Biochemist: The target is a polymerase nucleotidyl transferase domain-containing protein from Betaproteobacteria, possibly just one domain of it: MGTLDTLHSKRKEILDTAARHGARNVRVFGSVARGSDTDESDIDLLVEFEPDRSLYDLVGLQLDIESLLGRRADVVTEGSLSTYLRERVLAEAFPL

The starting design is a nanobody: QVQLQESGGGLVQAGGSLRLSCAASAAISSFSAVGWYRQAPGKERAAAAAADDDGNTAAADSVKGRFTISRDNAKNTVYLQMNSLKPEDTAVYYCAADDGSPGGYMYWGQGTQVTVSS

In silico complex, binder last:
Amino acid sequence: MGTLDTLHSKRKEILDTAARHGARNVRVFGSVARGSDTDESDIDLLVEFEPDRSLYDLVGLQLDIESLLGRRADVVTEGSLSTYLRERVLAEAFPL
Amino acid sequence: QVQLQESGGGLVQAGGSLRLSCAASAAISSFSAVGWYRQAPGKERAAAAAADDDGNTAAADSVKGRFTISRDNAKNTVYLQMNSLKPEDTAVYYCAADDGSPGGYMYWGQGTQVTVSS
Repeated sequence: MGTLDTLHSKRKEILDTAARHGARNVRVFGSVARGSDTDESDIDLLVEFEPDRSLYDLVGLQLDIESLLGRRADVVTEGSLSTYLRERVLAEAFPL
Repeated sequence: QVQLQESGGGLVQAGGSLRLSCAASAAISSFSAVGWYRQAPGKERAAAAAADDDGNTAAADSVKGRFTISRDNAKNTVYLQMNSLKPEDTAVYYCAADDGSPGGYMYWGQGTQVTVSS
């Protein structure tokens, strides 16, 4: 079972976790989205936070996703992406 | 422009303790959140602990119960108390802060090395 299949099998749990931290519109990007991931690859998620959420919510979500999946996760927002990366990430990202 | 400067890293024996400090150039009482990240050799930077402006804290499972984040508004300093250190805690530790401004800009320190010997 590949990484993306694992993410889909836990979709409800991942989305519920995101909602608890005020995040929505959860999308997958990076090597998993491109199909080039390995078992060592990070899980890259792009999310949108409600207004008034902070670094605490970002870290909290990242830590909870890592605990849920047993793998390193990197959680980002559109605003946190460099101009160079933003276009590429948005083009490849797809809803979980 | 906010500047963050970490200190307190060094070499310590396994089982030992260190307290990292992060001095800020602006009042830390104005930050929505503060946190500590770490980057182990050959690994990517990972979140270790964070605190919001209401005193709530979060910590990675690997450090829970051993690391405590805190802040002292009078000294304008964020701390990471690290107890029961293990060789796998060896990393460069970075302080981070979120000032709550529009756009969600985060400030980062330059990092301080922690090396835990067995």

Structural biologist: Every structure and binding effect here is computed, so however believable, none is a measurement.

Biochemist: Numbering each chain sequentially, what happens when the binder's Ala50 goes to Tyr and Ala58 to Ile?

Structural biologist: Predicted affinity is far lower. In the starting design, our template, Ala50 in CDR2 rests against the target's Tyr56 and Val59, and Ala58 also touches Tyr56. The variant has no reliable pose, so its contacts are unknown. Larger side chains may crowd Tyr56, but I can't separate the two mutations.

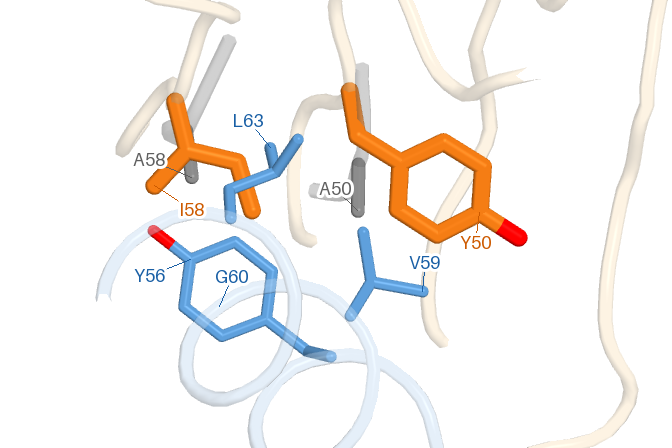
Ala50 to Tyr and Ala58 to Ile near the target's Tyr56, Val59 and Leu63, with old side chains gray, new ones orange and target residues blue. These views use one predicted model apiece and draw its polar contacts as dashes; only those that persist from model to model count as bonds in the text.

Biochemist: What about Gly35 to Gln, in CDR1?

Structural biologist: This is expected to be a much weaker binder. Gly35 only grazes the target's Leu55, and with glutamine the complex cannot be placed with confidence. The space beside that leucine may be too tight or too hydrophobic for a long polar side chain.

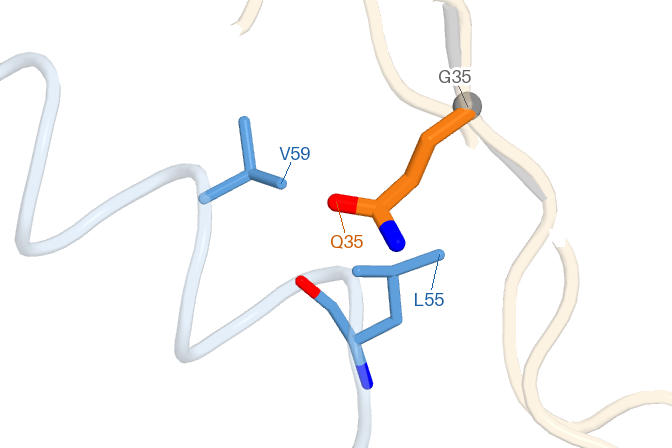
Gly35 to Gln, overlaid on the template's pose, with the target's Leu55 and Val59.

Biochemist: And Gly35 to Asp together with Ala50 to Tyr?

Structural biologist: The modelled interface deteriorates severely, again with no dependable pose. On the template's geometry, aspartate would bring a charge near the target's Leu55, and tyrosine would add bulk against its Tyr56 and Val59. Either could be responsible.

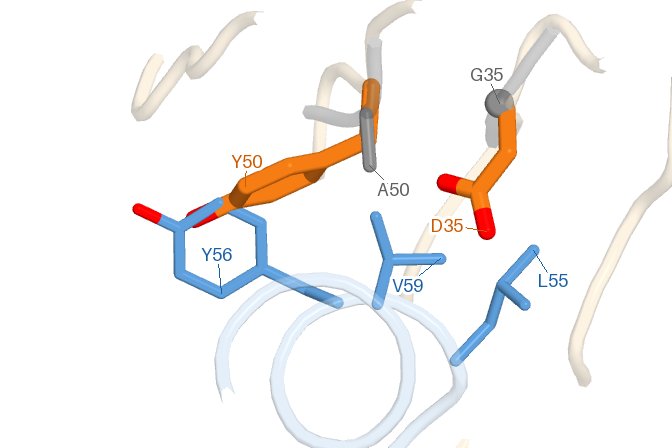
Gly35 to Asp and Ala50 to Tyr, overlaid on the template's pose, with the target's Leu55, Tyr56 and Val59.

Biochemist: What does Gly103 to Asn do in CDR3?

Structural biologist: It is predicted to boost binding greatly. The glycine has no consistent contact, whereas asparagine lies against the target's Phe49, hydrogen-bonds to that residue's backbone, and makes a main-chain hydrogen bond with the target's Gly79. The binder's neighbouring Pro102 also settles onto the target's Phe49, Arg53 and Ser54. I infer that the amide anchors the loop, outweighing a lost hydrogen bond from the binder's Asp61 to the target's Ser67. This variant becomes the template.

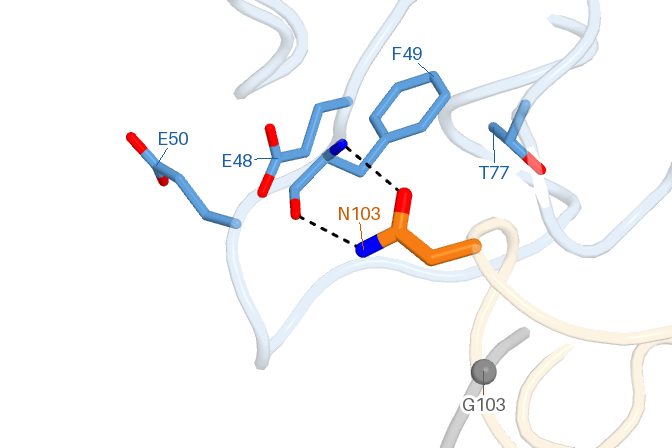
Gly103 to Asn, with the earlier binder overlaid on the new pose, near the target's Glu48, Phe49 and Thr77.

Biochemist: How does Ala33 to Gly fare on that template?

Structural biologist: Predicted affinity is higher. Ala33 in CDR1 presses on the target's Leu55 and Tyr56, while glycine merely brushes them and Ser54. The binder's Ala50 also loses its packing on Tyr56. Reduced contact doesn't explain a gain, though removing the methyl group might relieve crowding or free the backbone. Gly33 joins Asn103 in the template.

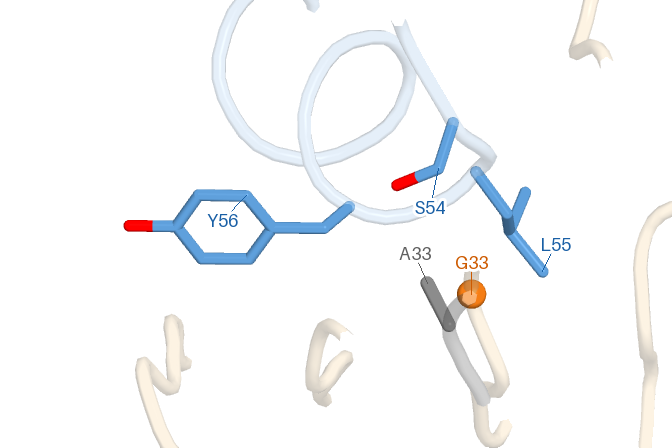
Ala33 to Gly beside the target's Ser54, Leu55 and Tyr56.

Biochemist: Suppose Gly33 goes to Ser and Asn103 to Ile.

Structural biologist: That pair is predicted to diminish binding sharply. Ser33 packs against the target's Leu55 and Tyr56 and hydrogen-bonds to their backbone, and the binder's Ala50 regains Tyr56. Ile103 touches the target's Phe49, Arg53 and Thr77, but the asparagine's hydrogen bonds are gone, and the binder's Pro102 comes away from Phe49, Arg53 and Ser54. Losing that anchor is a plausible cause, although the serine may contribute too.

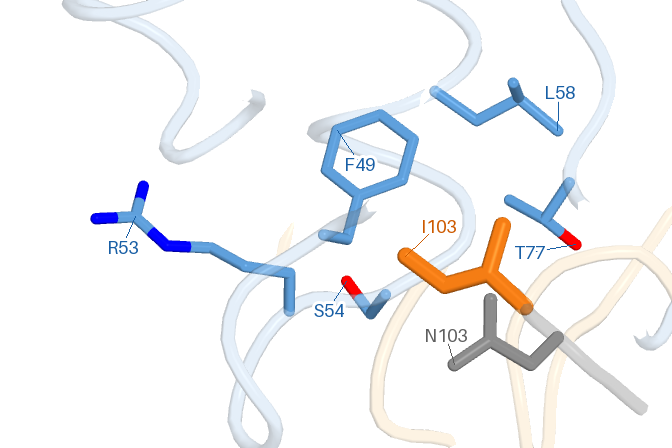
Asn103 to Ile, with the template overlaid on the new pose, near the target's Phe49, Arg53 and Thr77.

Biochemist: What comes of Asp52 to Met, in CDR2?

Structural biologist: The variant is expected to be a far weaker binder. Asp52 lies against the target's Tyr56, and methionine leaves no trustworthy pose to inspect. A hydrophobic side chain might seem a natural partner for the ring, but perhaps it is too long, or the aspartate helps shape the loop.

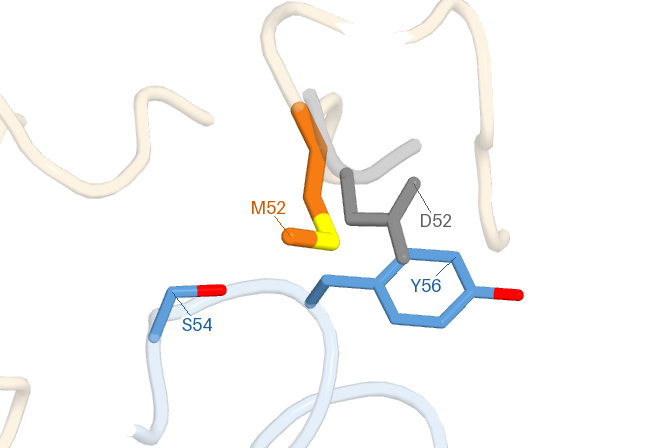
Asp52 to Met near the target's Ser54 and Tyr56.

Biochemist: And Pro102 to Met, in CDR3?

Structural biologist: The modelled interface deteriorates markedly. Proline nestles among the target's Phe49, Arg53, Ser54 and Leu58, with a backbone hydrogen bond to Thr77. Methionine keeps all that and also reaches Leu55. Elsewhere, the binder's Tyr37 loses the target's Val59, while its Ala50 gains Leu55 and its Asn103 gains Glu48. The contacts hardly account for the drop, so I suspect the loop needs proline's rigidity.

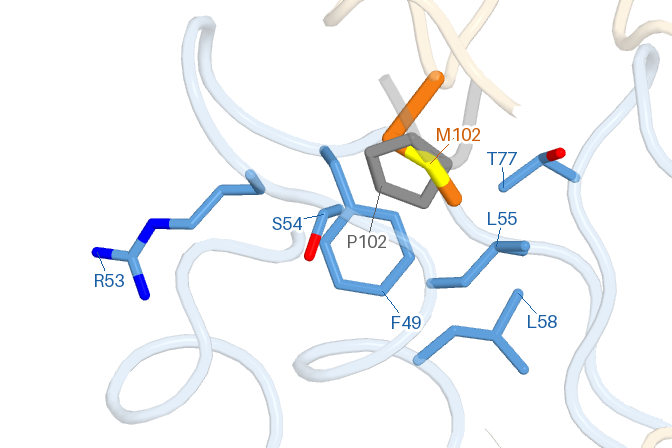
Pro102 to Met among the target's Phe49, Arg53, Ser54, Leu55, Leu58 and Thr77.

Biochemist: How about Gly35 to Phe?

Structural biologist: Predicted affinity falls a long way, and the pose becomes uncertain. Phenylalanine should suit the target's Leu55 chemically, where glycine makes only glancing contact. Since glutamine fares badly too, as does aspartate in its paired variant, lack of room is the simplest inference.

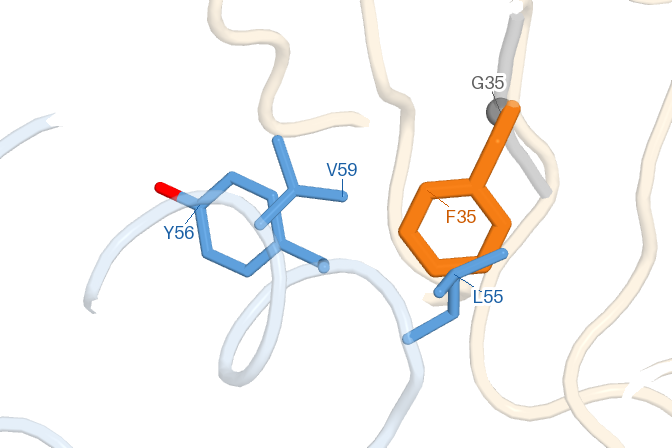
Gly35 to Phe, overlaid on the template's pose, with the target's Leu55, Tyr56 and Val59.

Biochemist: What happens with Asn103 to Asp?

Structural biologist: It is predicted to diminish binding. Aspartate retains the main-chain bond with the target's Gly79 but loses both the packing and the hydrogen bond at Phe49. The binder's Pro102 slips off Phe49, Arg53 and Ser54, although its Ser32 gains a backbone hydrogen bond to Ser54. The two side chains are nearly the same shape, so the difference probably lies in the added charge or in asparagine's ability to donate a hydrogen bond.

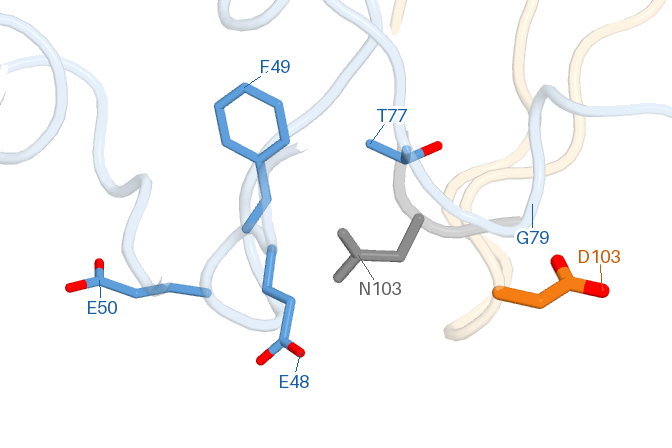
Asn103 to Asp near the target's Glu48, Phe49, Glu50 and Gly79.

Biochemist: What about Ser32 to Asp in CDR1, combined with Met106 to Ile in CDR3?

Structural biologist: The modelled interface improves. Ser32 packs against the target's Ser54 and Met106 against its Leu55, whereas Asp32 only skims Ser54, and Ile106 only skims Leu55 and Ser80. The binder's Ala50 recovers its contact with the target's Tyr56, while its Tyr37 loses Leu55. These shifts offer no clear explanation, and neither mutation can be credited alone. Both enter the template.

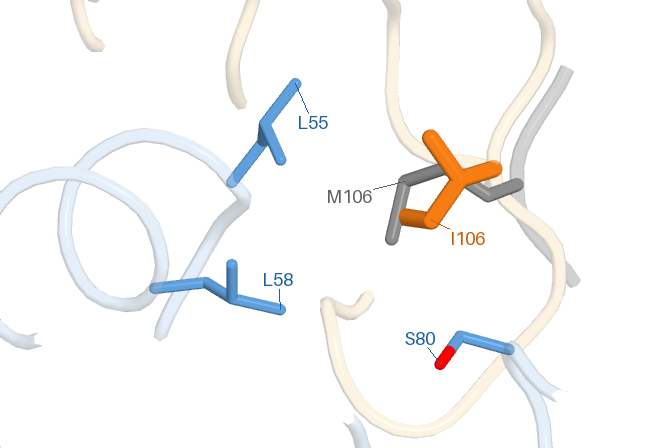
Met106 to Ile near the target's Leu55, Leu58 and Ser80.

Biochemist: And if Pro102 goes to Leu?

Structural biologist: We expect a much weaker binder. Leucine keeps proline's contacts with the target's Phe49, Arg53, Ser54 and Leu58, and the backbone bond to Thr77. Farther away, the binder's Ala50 loses Tyr56, and its Glu44 approaches the target's like-charged Asp44. As with methionine, the local contacts survive, which suggests that the ring's shape or its restraint on the backbone is what matters.

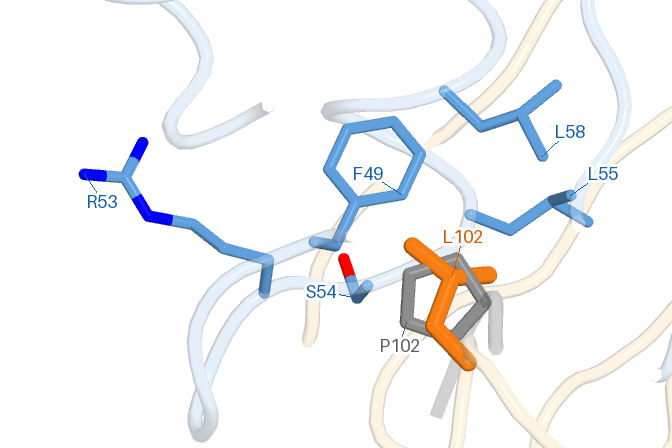
Pro102 to Leu among the target's Phe49, Arg53, Ser54, Leu55 and Leu58.

Biochemist: What does Asn103 to Leu do?

Structural biologist: Predicted affinity is far lower. Leucine trades the asparagine's interactions with the target's Phe49 and Gly79 for a backbone hydrogen bond to Thr77. The binder's Pro102 again loses Phe49, Arg53 and Ser54, though its Ile106 now packs on Leu55. A similar size without the amide seems insufficient to hold the loop in place.

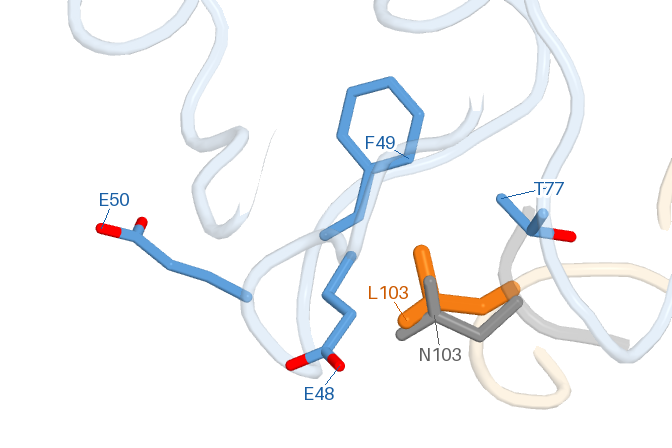
Asn103 to Leu near the target's Glu48, Phe49, Glu50 and Thr77.

Biochemist: How does Gly33 to Asp turn out?

Structural biologist: It is predicted to diminish binding substantially. Where glycine scarcely touches, aspartate hydrogen-bonds to the target's Ser54 and to the backbone of Leu55 and Tyr56, and packs against the latter two. The binder's Thr57 gains a backbone bond to Tyr56, but its Ala50 and Asn56 lose their packing there, and its Pro102 loses Phe49. A side chain here may disturb the surrounding fit, consistent with glycine being preferred to alanine. Burying a charge could add to the cost.

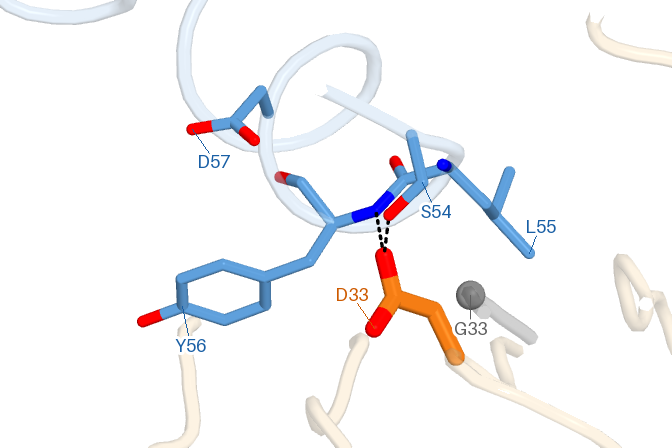
Gly33 to Asp beside the target's Ser54, Leu55, Tyr56 and Asp57.

Biochemist: And Tyr105 to Asn, in CDR3?

Structural biologist: Predicted affinity is essentially unchanged. Both residues make only faint contact with the target's Gly79, so the aromatic ring appears to contribute little. The template keeps Tyr105.

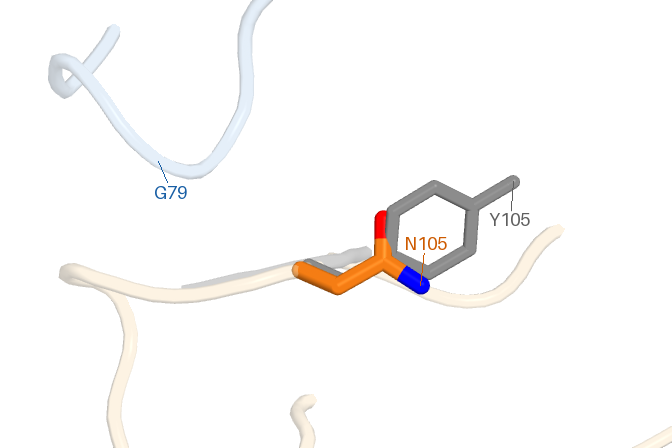
Tyr105 to Asn near the target's Gly79.

Biochemist: What about Asn103 to Arg?

Structural biologist: The modelled interface deteriorates badly. Arginine gives up the hydrogen bonds to the target's Phe49 and Gly79 and only brushes Thr77, Gly79 and Ser80. The binder's Pro102 loses Ser54 and Leu58. Arginine can donate hydrogen bonds, but it is probably too long to reproduce asparagine's geometry.

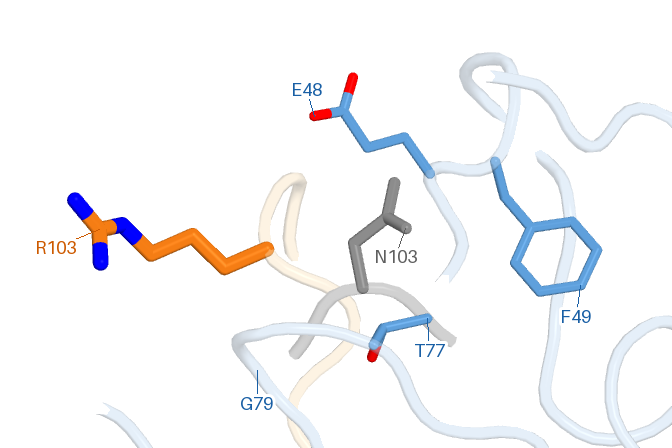
Asn103 to Arg near the target's Glu48, Phe49, Thr77 and Gly79.

Biochemist: Which design comes out best overall?

Structural biologist: The template carrying Ser32 to Asp, Ala33 to Gly, Gly103 to Asn and Met106 to Ile. Its pose is modelled with confidence, and its predicted affinity is far above the starting design's: QVQLQESGGGLVQAGGSLRLSCAASAAISSFDGVGWYRQAPGKERAAAAAADDDGNTAAADSVKGRFTISRDNAKNTVYLQMNSLKPEDTAVYYCAADDGSPNGYIYWGQGTQVTVSS

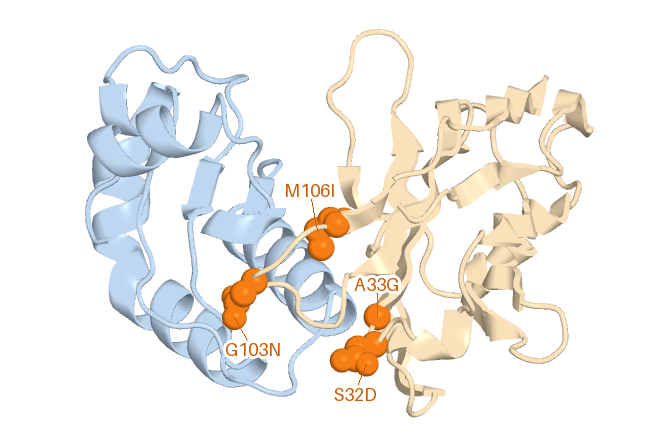
The whole final complex, with the target pale blue, the binder pale orange and side chains that differ from the start as orange spheres.

Biochemist: So what does this target want from a binder?

Structural biologist: The predictions favor a close fit around the target's Leu55, Tyr56 and Val59, with CDR3 anchored at its Phe49. The binder's Asn103 supplies a short, neutral amide for the Phe49 backbone and a main-chain bond to Gly79. Beside it, a compact, rigid Pro102 fits against Phe49, Arg53, Ser54 and Leu58 and bonds through its backbone to Thr77.

The target's Tyr56 is met by small or short binder residues, Ala50, Asp52, Asn56 and Ala58, and its Val59 by Tyr37, Ala47 and Ala50. The binder's Asp98 hydrogen-bonds to the Leu55 backbone. From the framework, Glu44 and Arg45 meet the target's Arg72, and Asp61 once more bonds to its Ser67. Several of these positions are never varied, so their preferences remain open.

On the binder, the predictions favor glycine at 33 and 35, and Asp32 with Ile106 as a pair, while 105 tolerates tyrosine or asparagine. They argue against charged or hydrophobic replacements at 103, flexible hydrophobic ones at 102, methionine at 52 and, less certainly, added bulk at 50 and 58. Extra contacts alone are a poor guide to predicted affinity here, especially if they come at the expense of the fit around Pro102 and Asn103.